Client: The target is the ferric iron reductase protein FhuF from Paenibacillus: MDTAYYENQFFVVLEDQPGTLFGASLSCLSRRQGASAFIQTYAPLLKALEPDVAAAYFASWFGGVCAAFQYSLWHDSFIPDFSLDNMEVQIYDSGRRIALAFRMKEWRGEPLTWPNRNDRSKEAMIQFYGQQVKPLLESLAGTVSISSGILWATMITRMHYAMDRWYKEAHSEESLVRLKQDMDTLLHGLDPALFGRSRSPFDIRFRMMENPRVPGEQMRIKPVCCLAYKTDTDHGYCYTCPRLTEAEREEKVQRIKMEAGHG

The starting nanobody is: EVQLVESGGRLVRTGGSLRLSCAASGFTFEIINMGWFRQAPGKEREVVAAIFVVEDFAWHADFVKGRFTISRDNAKNTVYLQMNSLKPEDTAVYYCAAVAVDSRGRGYIYWGQGTQVTVSS

In silico complex, binder last:
Amino acid sequence: MDTAYYENQFFVVLEDQPGTLFGASLSCLSRRQGASAFIQTYAPLLKALEPDVAAAYFASWFGGVCAAFQYSLWHDSFIPDFSLDNMEVQIYDSGRRIALAFRMKEWRGEPLTWPNRNDRSKEAMIQFYGQQVKPLLESLAGTVSISSGILWATMITRMHYAMDRWYKEAHSEESLVRLKQDMDTLLHGLDPALFGRSRSPFDIRFRMMENPRVPGEQMRIKPVCCLAYKTDTDHGYCYTCPRLTEAEREEKVQRIKMEAGHG
Amino acid sequence: EVQLVESGGRLVRTGGSLRLSCAASGFTFEIINMGWFRQAPGKEREVVAAIFVVEDFAWHADFVKGRFTISRDNAKNTVYLQMNSLKPEDTAVYYCAAVAVDSRGRGYIYWGQGTQVTVSS
């Protein structure tokens, strides 16, 4: 595995992060006491006005772990052990912000090989999302009294941007075949009951907008609000927030364009 | 005036034991988390253990598992670090830290001045 790529793109690390303030096994977060301890430590550090903000921020970062799982399947032909007992979340001060990393206690797993690759890949997704991710998200959602669907929706935007990047980066016909097969399985091939939902959280139609920083490029409006506006900071609503009116979004976009056009 | 005062650091032999204590005073904000960190010469500060004050939920870094135990007393503004089976690599300045929350729900990290632990062969 390319450790720098996993760290930079997915926040998955093999060693403790410098500046770590608090850590917990992800299996501890799947229980109410551990989830409560994590949220009550993380939320104040984010300057969150309500505890649901910390759960949403966690889900956004955890989207990196889910992306790392998919990347390992299609790119590395490897099923990593992403069981909750093998992962630890670390709250750390990066010097610029309070951030999360997901430390693997051990990098282990099994190879994906033909001819049964597609069946094994699907089984691995069923085990990961159904037995690891679902109970983790349900525990966090229950701790802050919100729907787990909000947490699923929060993390999938990062996944879809990762998928966009992967289609651009897949250079061999073989790797592109694996990518297409795995994405089809994830989006269409899994029973929604696996996620505890009536519909797959990954099979979503995004509203689109023009990227104000890169003319001609499209970007996604988030399916749910990231809740950053509920922090005691100057952040407010992001311009991709689904809660903005078109007038409010256009005002923010014009400000960005004026700043970019300023020399 | 907010203070975190560590005590108990000294010279001990390999395999020995030591108990650190940290007393918090002067906080007008609610303390929600307290922990122990250490910094060896030429290394970055690293977390050793932390405890969530409202509940007896404790976390320990993997490199100290089974050897160190964080605990708190009935006053809930004092924490201890019991250090057993000490090794030379445990030599460091040990810092107490606390996360406290103001009336608006914002968290702040406070640090003590540290106590030196030296483990000789």

Consultant: None of these binders has been made or tested, so every structure and binding effect is a prediction.

Client: Numbering each chain sequentially, what does R106N in the binder's CDR3 do?

Consultant: It is predicted to weaken binding greatly. Arg106 lies against the target's Lys47 and forms a salt bridge with its Asp232, whereas the variant has no reliable pose. In this arrangement, a shorter, neutral side chain may be unable to hold the loop in place. The starting design remains our template.

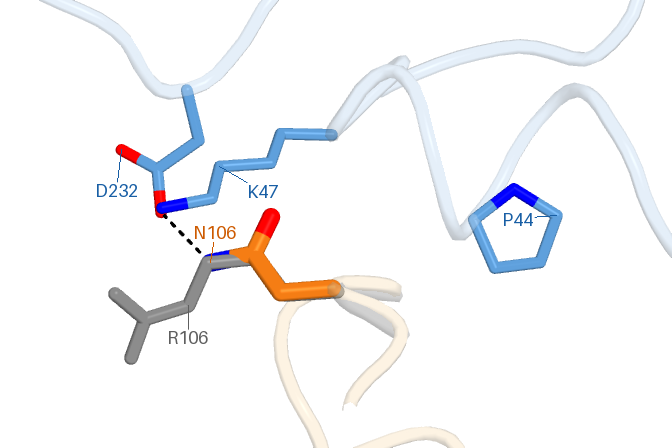
R106N near target Pro44, Lys47 and Asp232, with the old side chain gray, the new one orange and target residues blue. Only one of the repeated predictions is pictured each time, with dashes for its possible hydrogen bonds; a bond that most other predictions lack is treated as absent in the text.

Client: What about F52G, V99I, R104N and G107R together?

Consultant: They are predicted to weaken binding sharply, so the template stays. Glycine removes the Phe52 ring from target Ala37 and Gln40, and Asn104 cannot keep the salt bridge to target Asp232. Arginine may also crowd the spot where Gly107 makes a backbone hydrogen bond with target Pro44. No dependable pose emerges, and no edit can be singled out.

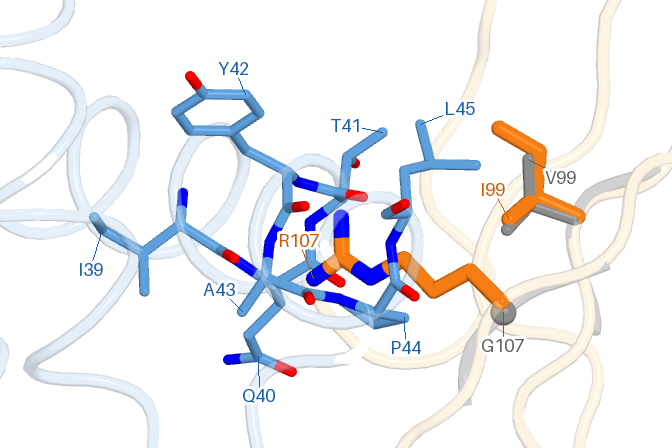
G107R and V99I laid onto the earlier pose, beside target Ile39 through Leu45.

Client: And V101Y, in CDR3?

Consultant: This step is predicted to strengthen binding greatly, and it becomes the template. Val101 touches only target Pro44; tyrosine keeps that contact, reaches target Gln40 and hydrogen-bonds to its backbone. The longer, polar-tipped side chain plausibly suits this helix, though the whole pose also shifts. Binder Ile32 gains target Ala37 and Gln40, while binder Arg104 loses its salt bridge.

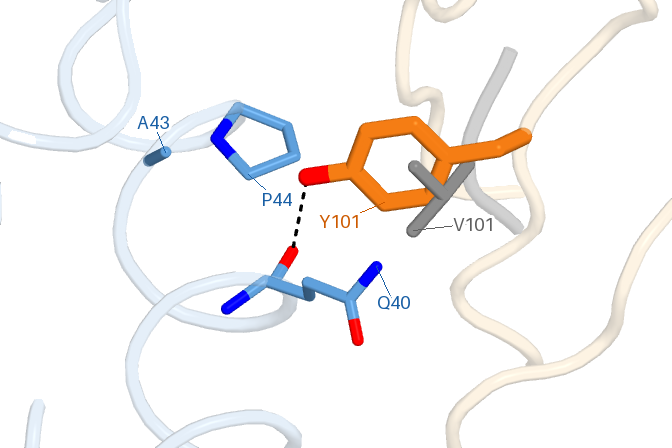
V101Y near target Gln40, Ala43 and Pro44, with the old binder laid onto the new pose.

Client: How do N33S, W59Q, Y101L and Y108R fare?

Consultant: Binding is predicted to weaken markedly, and none is kept. In the template, Asn33, Trp59 and Tyr101 hydrogen-bond to the target's Thr41, Glu88 and Gln40 backbone, respectively, while Tyr108 only grazes its Pro44. Disturbing those bonds could explain the loss, but the variant cannot be placed with confidence.

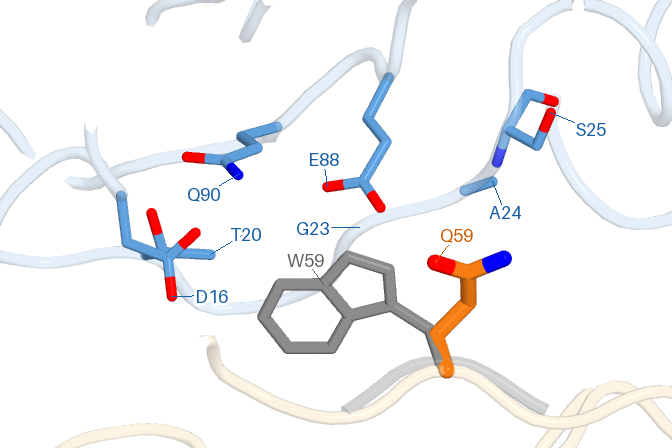
W59Q laid onto the earlier pose, near target Thr20, Gly23 and Glu88.

Client: What happens with A50Y, F52L, E55T and Y101D?

Consultant: The set is predicted to weaken binding severely and is dropped. Tyrosine may be too bulky where Ala50 meets target Phe22. Threonine gives up Glu55's salt bridge to target Arg31, and the aromatic rings at binder positions 52 and 101 disappear. Without a trustworthy pose, these remain candidate causes.

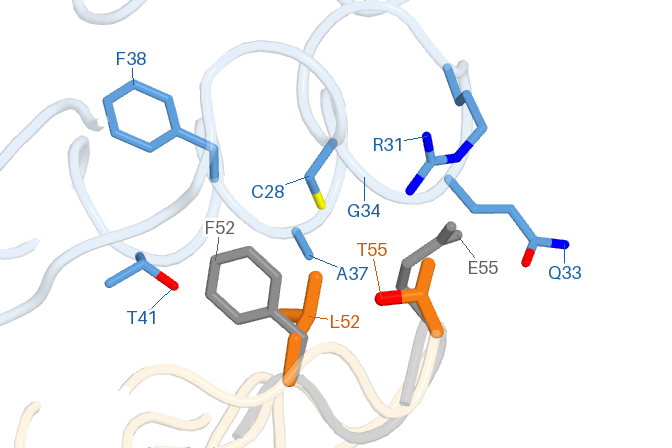
F52L and E55T laid onto the earlier pose, near target Cys28, Arg31, Ala37 and Phe38.

Client: And N33L alone, in CDR1?

Consultant: It is predicted to weaken binding greatly, so Asn33 stays. Both side chains rest against target Phe22, but only asparagine hydrogen-bonds to target Thr41. Binder Phe52 also loses touch with target Phe38. Since leucine is similar in size, the polar amide seems to be what matters.

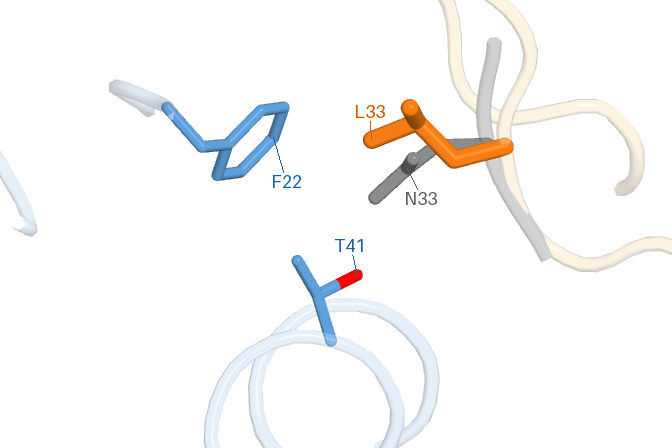
N33L beside target Phe22 and Thr41.

Client: Suppose N33L comes with I32L, E55R and I109L?

Consultant: That too is predicted to weaken binding heavily, and the template stands. No convincing pose is found. N33L is already costly alone, and E55R puts a positive charge where glutamate paired with target Arg31. The other leucines could alter the fit against target Ala37, Gln40 and Leu45.

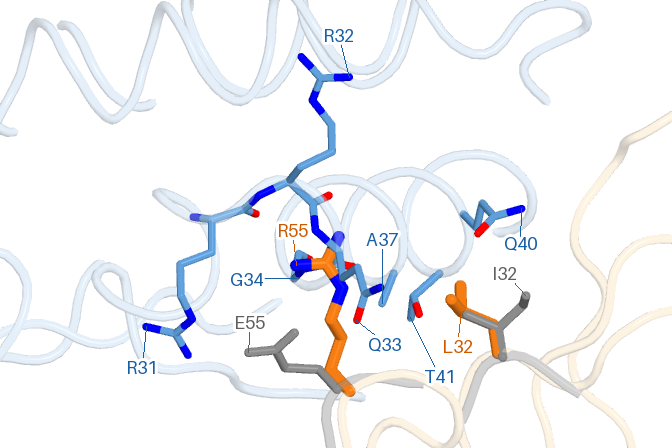
E55R and I32L laid onto the earlier pose, near target Arg31, Gln33, Ala37 and Gln40.

Client: What of E55H, F57L, W59Q and V99K?

Consultant: A large weakening of binding is predicted, with no settled pose, so they are discarded. CDR2 gives up its salt bridge to target Arg31 and the rings covering target Thr20, Gly23, Ala24 and Cys28. Lysine also brings a charge to where Val99 meets target Phe22. Any of these might contribute.

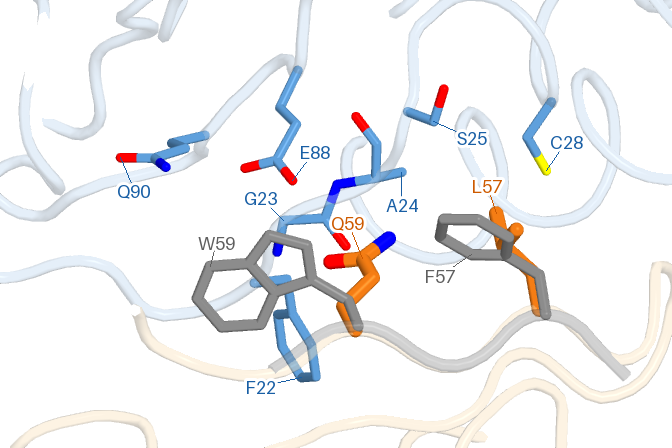
W59Q and F57L laid onto the earlier pose, near target Gly23, Ala24, Cys28 and Glu88.

Client: How does W59Y do by itself?

Consultant: It is predicted to weaken binding greatly, and Trp59 is retained. Tryptophan spans target Thr20 and Gly23 while donating a hydrogen bond to target Glu88. Tyrosine is also an aromatic donor, yet yields no reliable pose, which suggests that the indole's size and geometry matter.

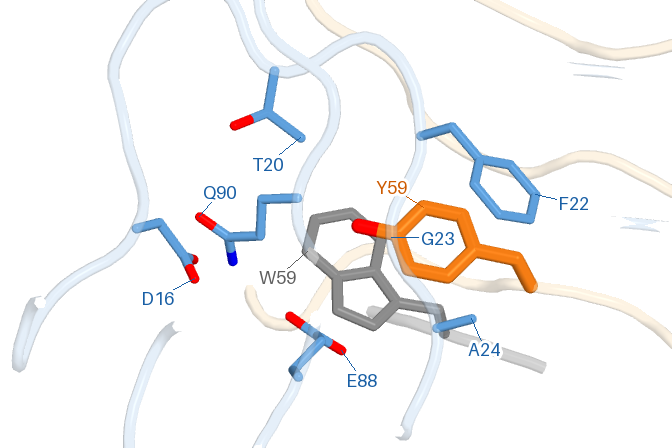
W59Y near target Thr20, Gly23 and Glu88.

Client: What about F52N, Y101V, R106N and Y108D?

Consultant: Together they are predicted to strengthen binding, giving a new template with a shifted pose. Phe52 lay against target Ala24, Cys28, Ala37 and Phe38; Asn52 touches target Phe22 and Ala37 and hydrogen-bonds to the Ala37 backbone and Thr41. Val101 keeps target Pro44 but gives up Gln40. Arg106 had no steady partner in the previous template, whereas Asn106 meets target Lys47 and hydrogen-bonds to Asp232. Asp108 makes no lasting contact.

The new hydrogen bonds may help, but no edit can take the credit alone. Context evidently counts, since R106N was harmful earlier and Y101V undoes a gain.

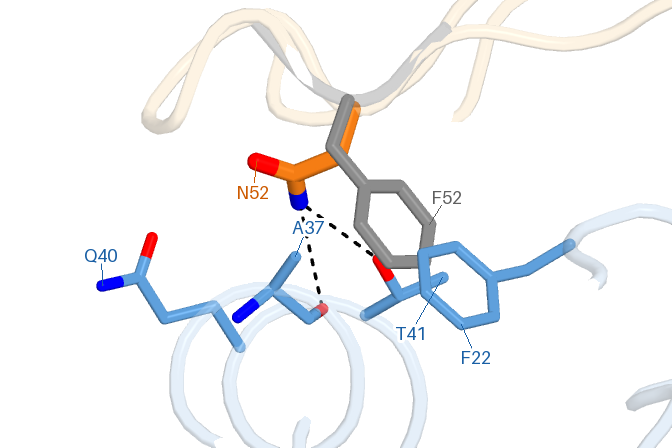
F52N near target Phe22, Ala37, Gln40 and Thr41, with the old binder laid onto the new pose.

Client: And a step with I32P, D56G, F57N and R104K?

Consultant: Binding is predicted to weaken steeply, so the template is unchanged. Phe57 covers a broad target patch including Phe22, Ala24, Cys28 and Ala37, which asparagine probably cannot fill. Proline and glycine may reshape the loops, and lysine may alter Arg104's regained salt bridge to target Asp232. The pose is too uncertain to say more.

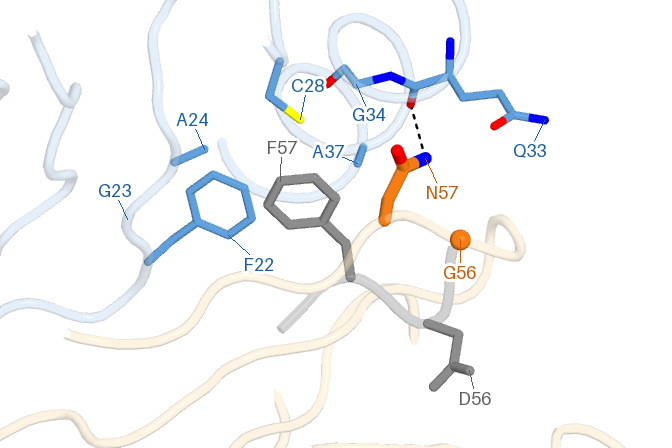
F57N and D56G near target Phe22, Ala24, Cys28 and Gln33.

Client: What does I32T do?

Consultant: Predicted binding stays about the same, and the edit is not adopted. Ile32 touches target Pro44, while threonine has no steady partner. Binder Asn33 gains a hydrogen bond to target Thr41 as Asn52 loses its bond to the target's Ala37 backbone, so the changes may offset each other.

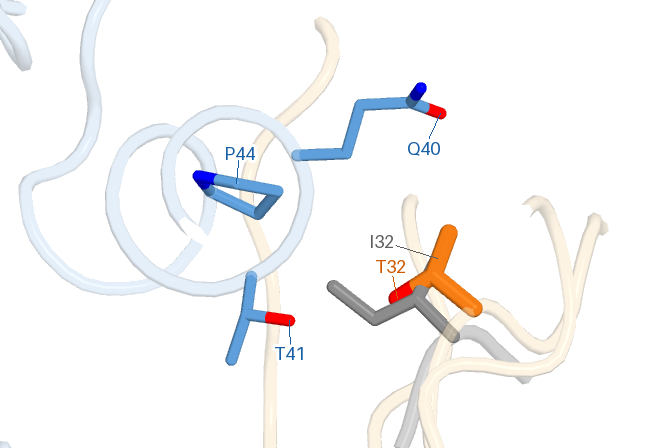
I32T near target Gln40, Thr41 and Pro44.

Client: And E55V?

Consultant: It is predicted to leave binding essentially unchanged, and Glu55 stays. Valine loses glutamate's hydrogen bonds to target Ser36 and Gln40, but keeps the backbone bond to target Gln33 and the contact with Ala37. In this pose the carboxylate appears dispensable.

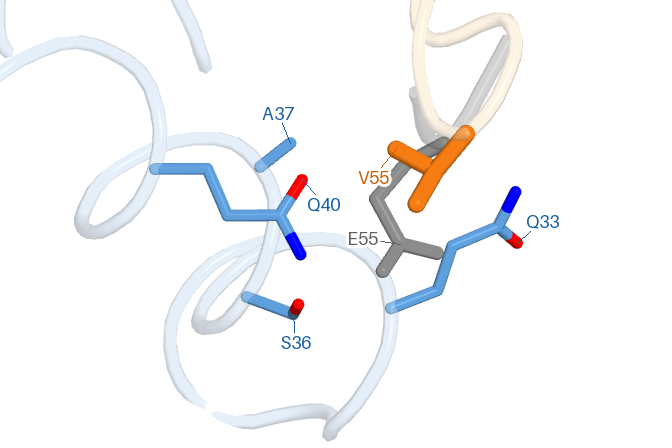
E55V beside target Gln33, Ser36, Ala37 and Gln40.

Client: How about E55S, D56H, R104N and I109N?

Consultant: They are predicted to weaken binding drastically and are left behind, with no credible pose. Position 55 has just tolerated valine, and Asp56 only brushes target Gln33. Suspicion therefore leans toward losing Arg104's salt bridge, or putting a polar group where Ile109 meets target Leu21 and Leu45, though neither edit is isolated.

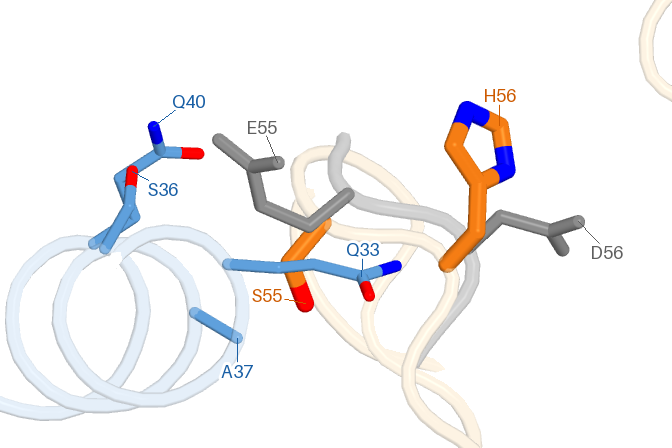
E55S and D56H laid onto the earlier pose, near target Gln33, Ser36, Ala37 and Gln40.

Client: What comes of F29G, in CDR1?

Consultant: This edit is predicted to strengthen binding and joins the template. Neither phenylalanine nor glycine has a steady target contact here, although framework Glu44 now touches target Pro18. The contacts do not really explain the gain; a change in loop shape is one possibility.

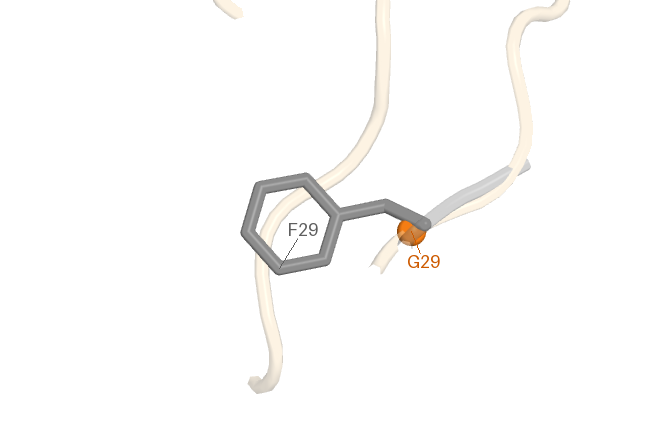
F29G, with no target residue close enough to be drawn.

Client: And V54Q, W59H, V99M and N106D?

Consultant: The combination is predicted to weaken binding greatly and is not kept. Asp106 sets a negative charge beside target Asp232, where asparagine made a hydrogen bond. His59 still bonds to target Glu88 but loses target Asp16 and Thr20. Gln54 only skims target Gln40, which valine sat against, while Met99 adds contact with target Thr41. Charge repulsion and the smaller ring are plausible causes, but cannot be separated.

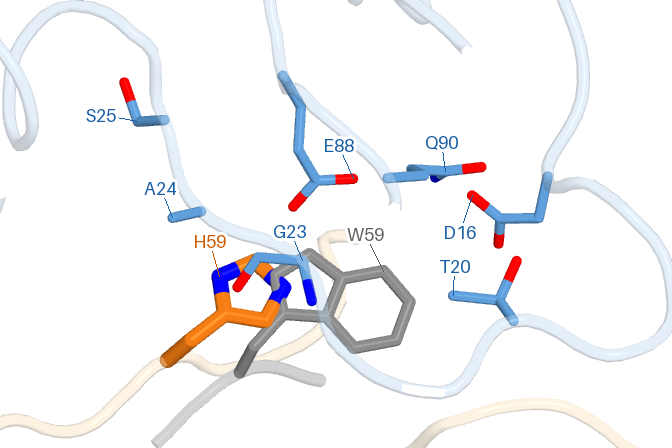
W59H near target Asp16, Thr20, Gly23 and Glu88.

Client: Which design is best overall?

Consultant: The template carrying F29G, F52N, R106N and Y108D, which is predicted to bind far more strongly than the start: EVQLVESGGRLVRTGGSLRLSCAASGFTGEIINMGWFRQAPGKEREVVAAINVVEDFAWHADFVKGRFTISRDNAKNTVYLQMNSLKPEDTAVYYCAAVAVDSRGNGDIYWGQGTQVTVSS

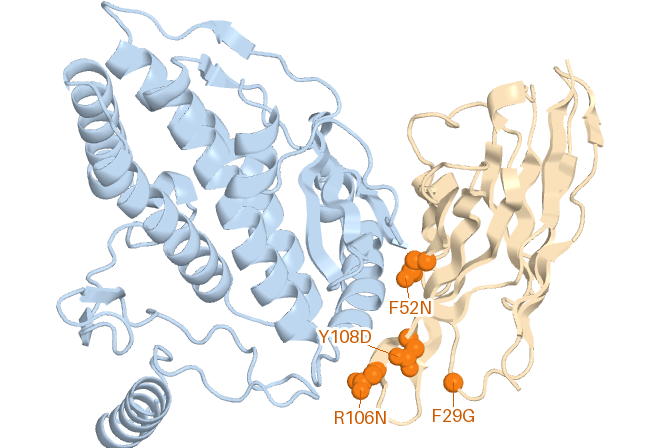
The final complex, with the target pale blue, the binder pale orange and side chains that differ from the start as orange spheres.

Client: So what does this target want from a binder?

Consultant: The predictions favor large aromatics in CDR2: Phe57 over the target's Phe22, Ala24 and Cys28, and Trp59 across its Thr20 and Gly23, bonded to Glu88. Near target Thr41 they favor small hydrogen-bonding side chains, namely Asn33 and, alongside its companion edits, Asn52.

In CDR3, hydrophobic Val99, Val101 and Ile109 cover target Leu21, Pro44 and Leu45, and Gly107 bonds to the target backbone. Arg104 and Asn106 offer target Asp232 a positive charge and a hydrogen bond. Binder positions 32 and 55 allow some latitude.

The predictions argue against leucine at binder position 33 and against replacing Trp59, even with tyrosine. Less certainly, because those edits came in groups, they disfavor shrinking Phe57, making position 99 or 109 polar, and placing an acid next to target Asp232.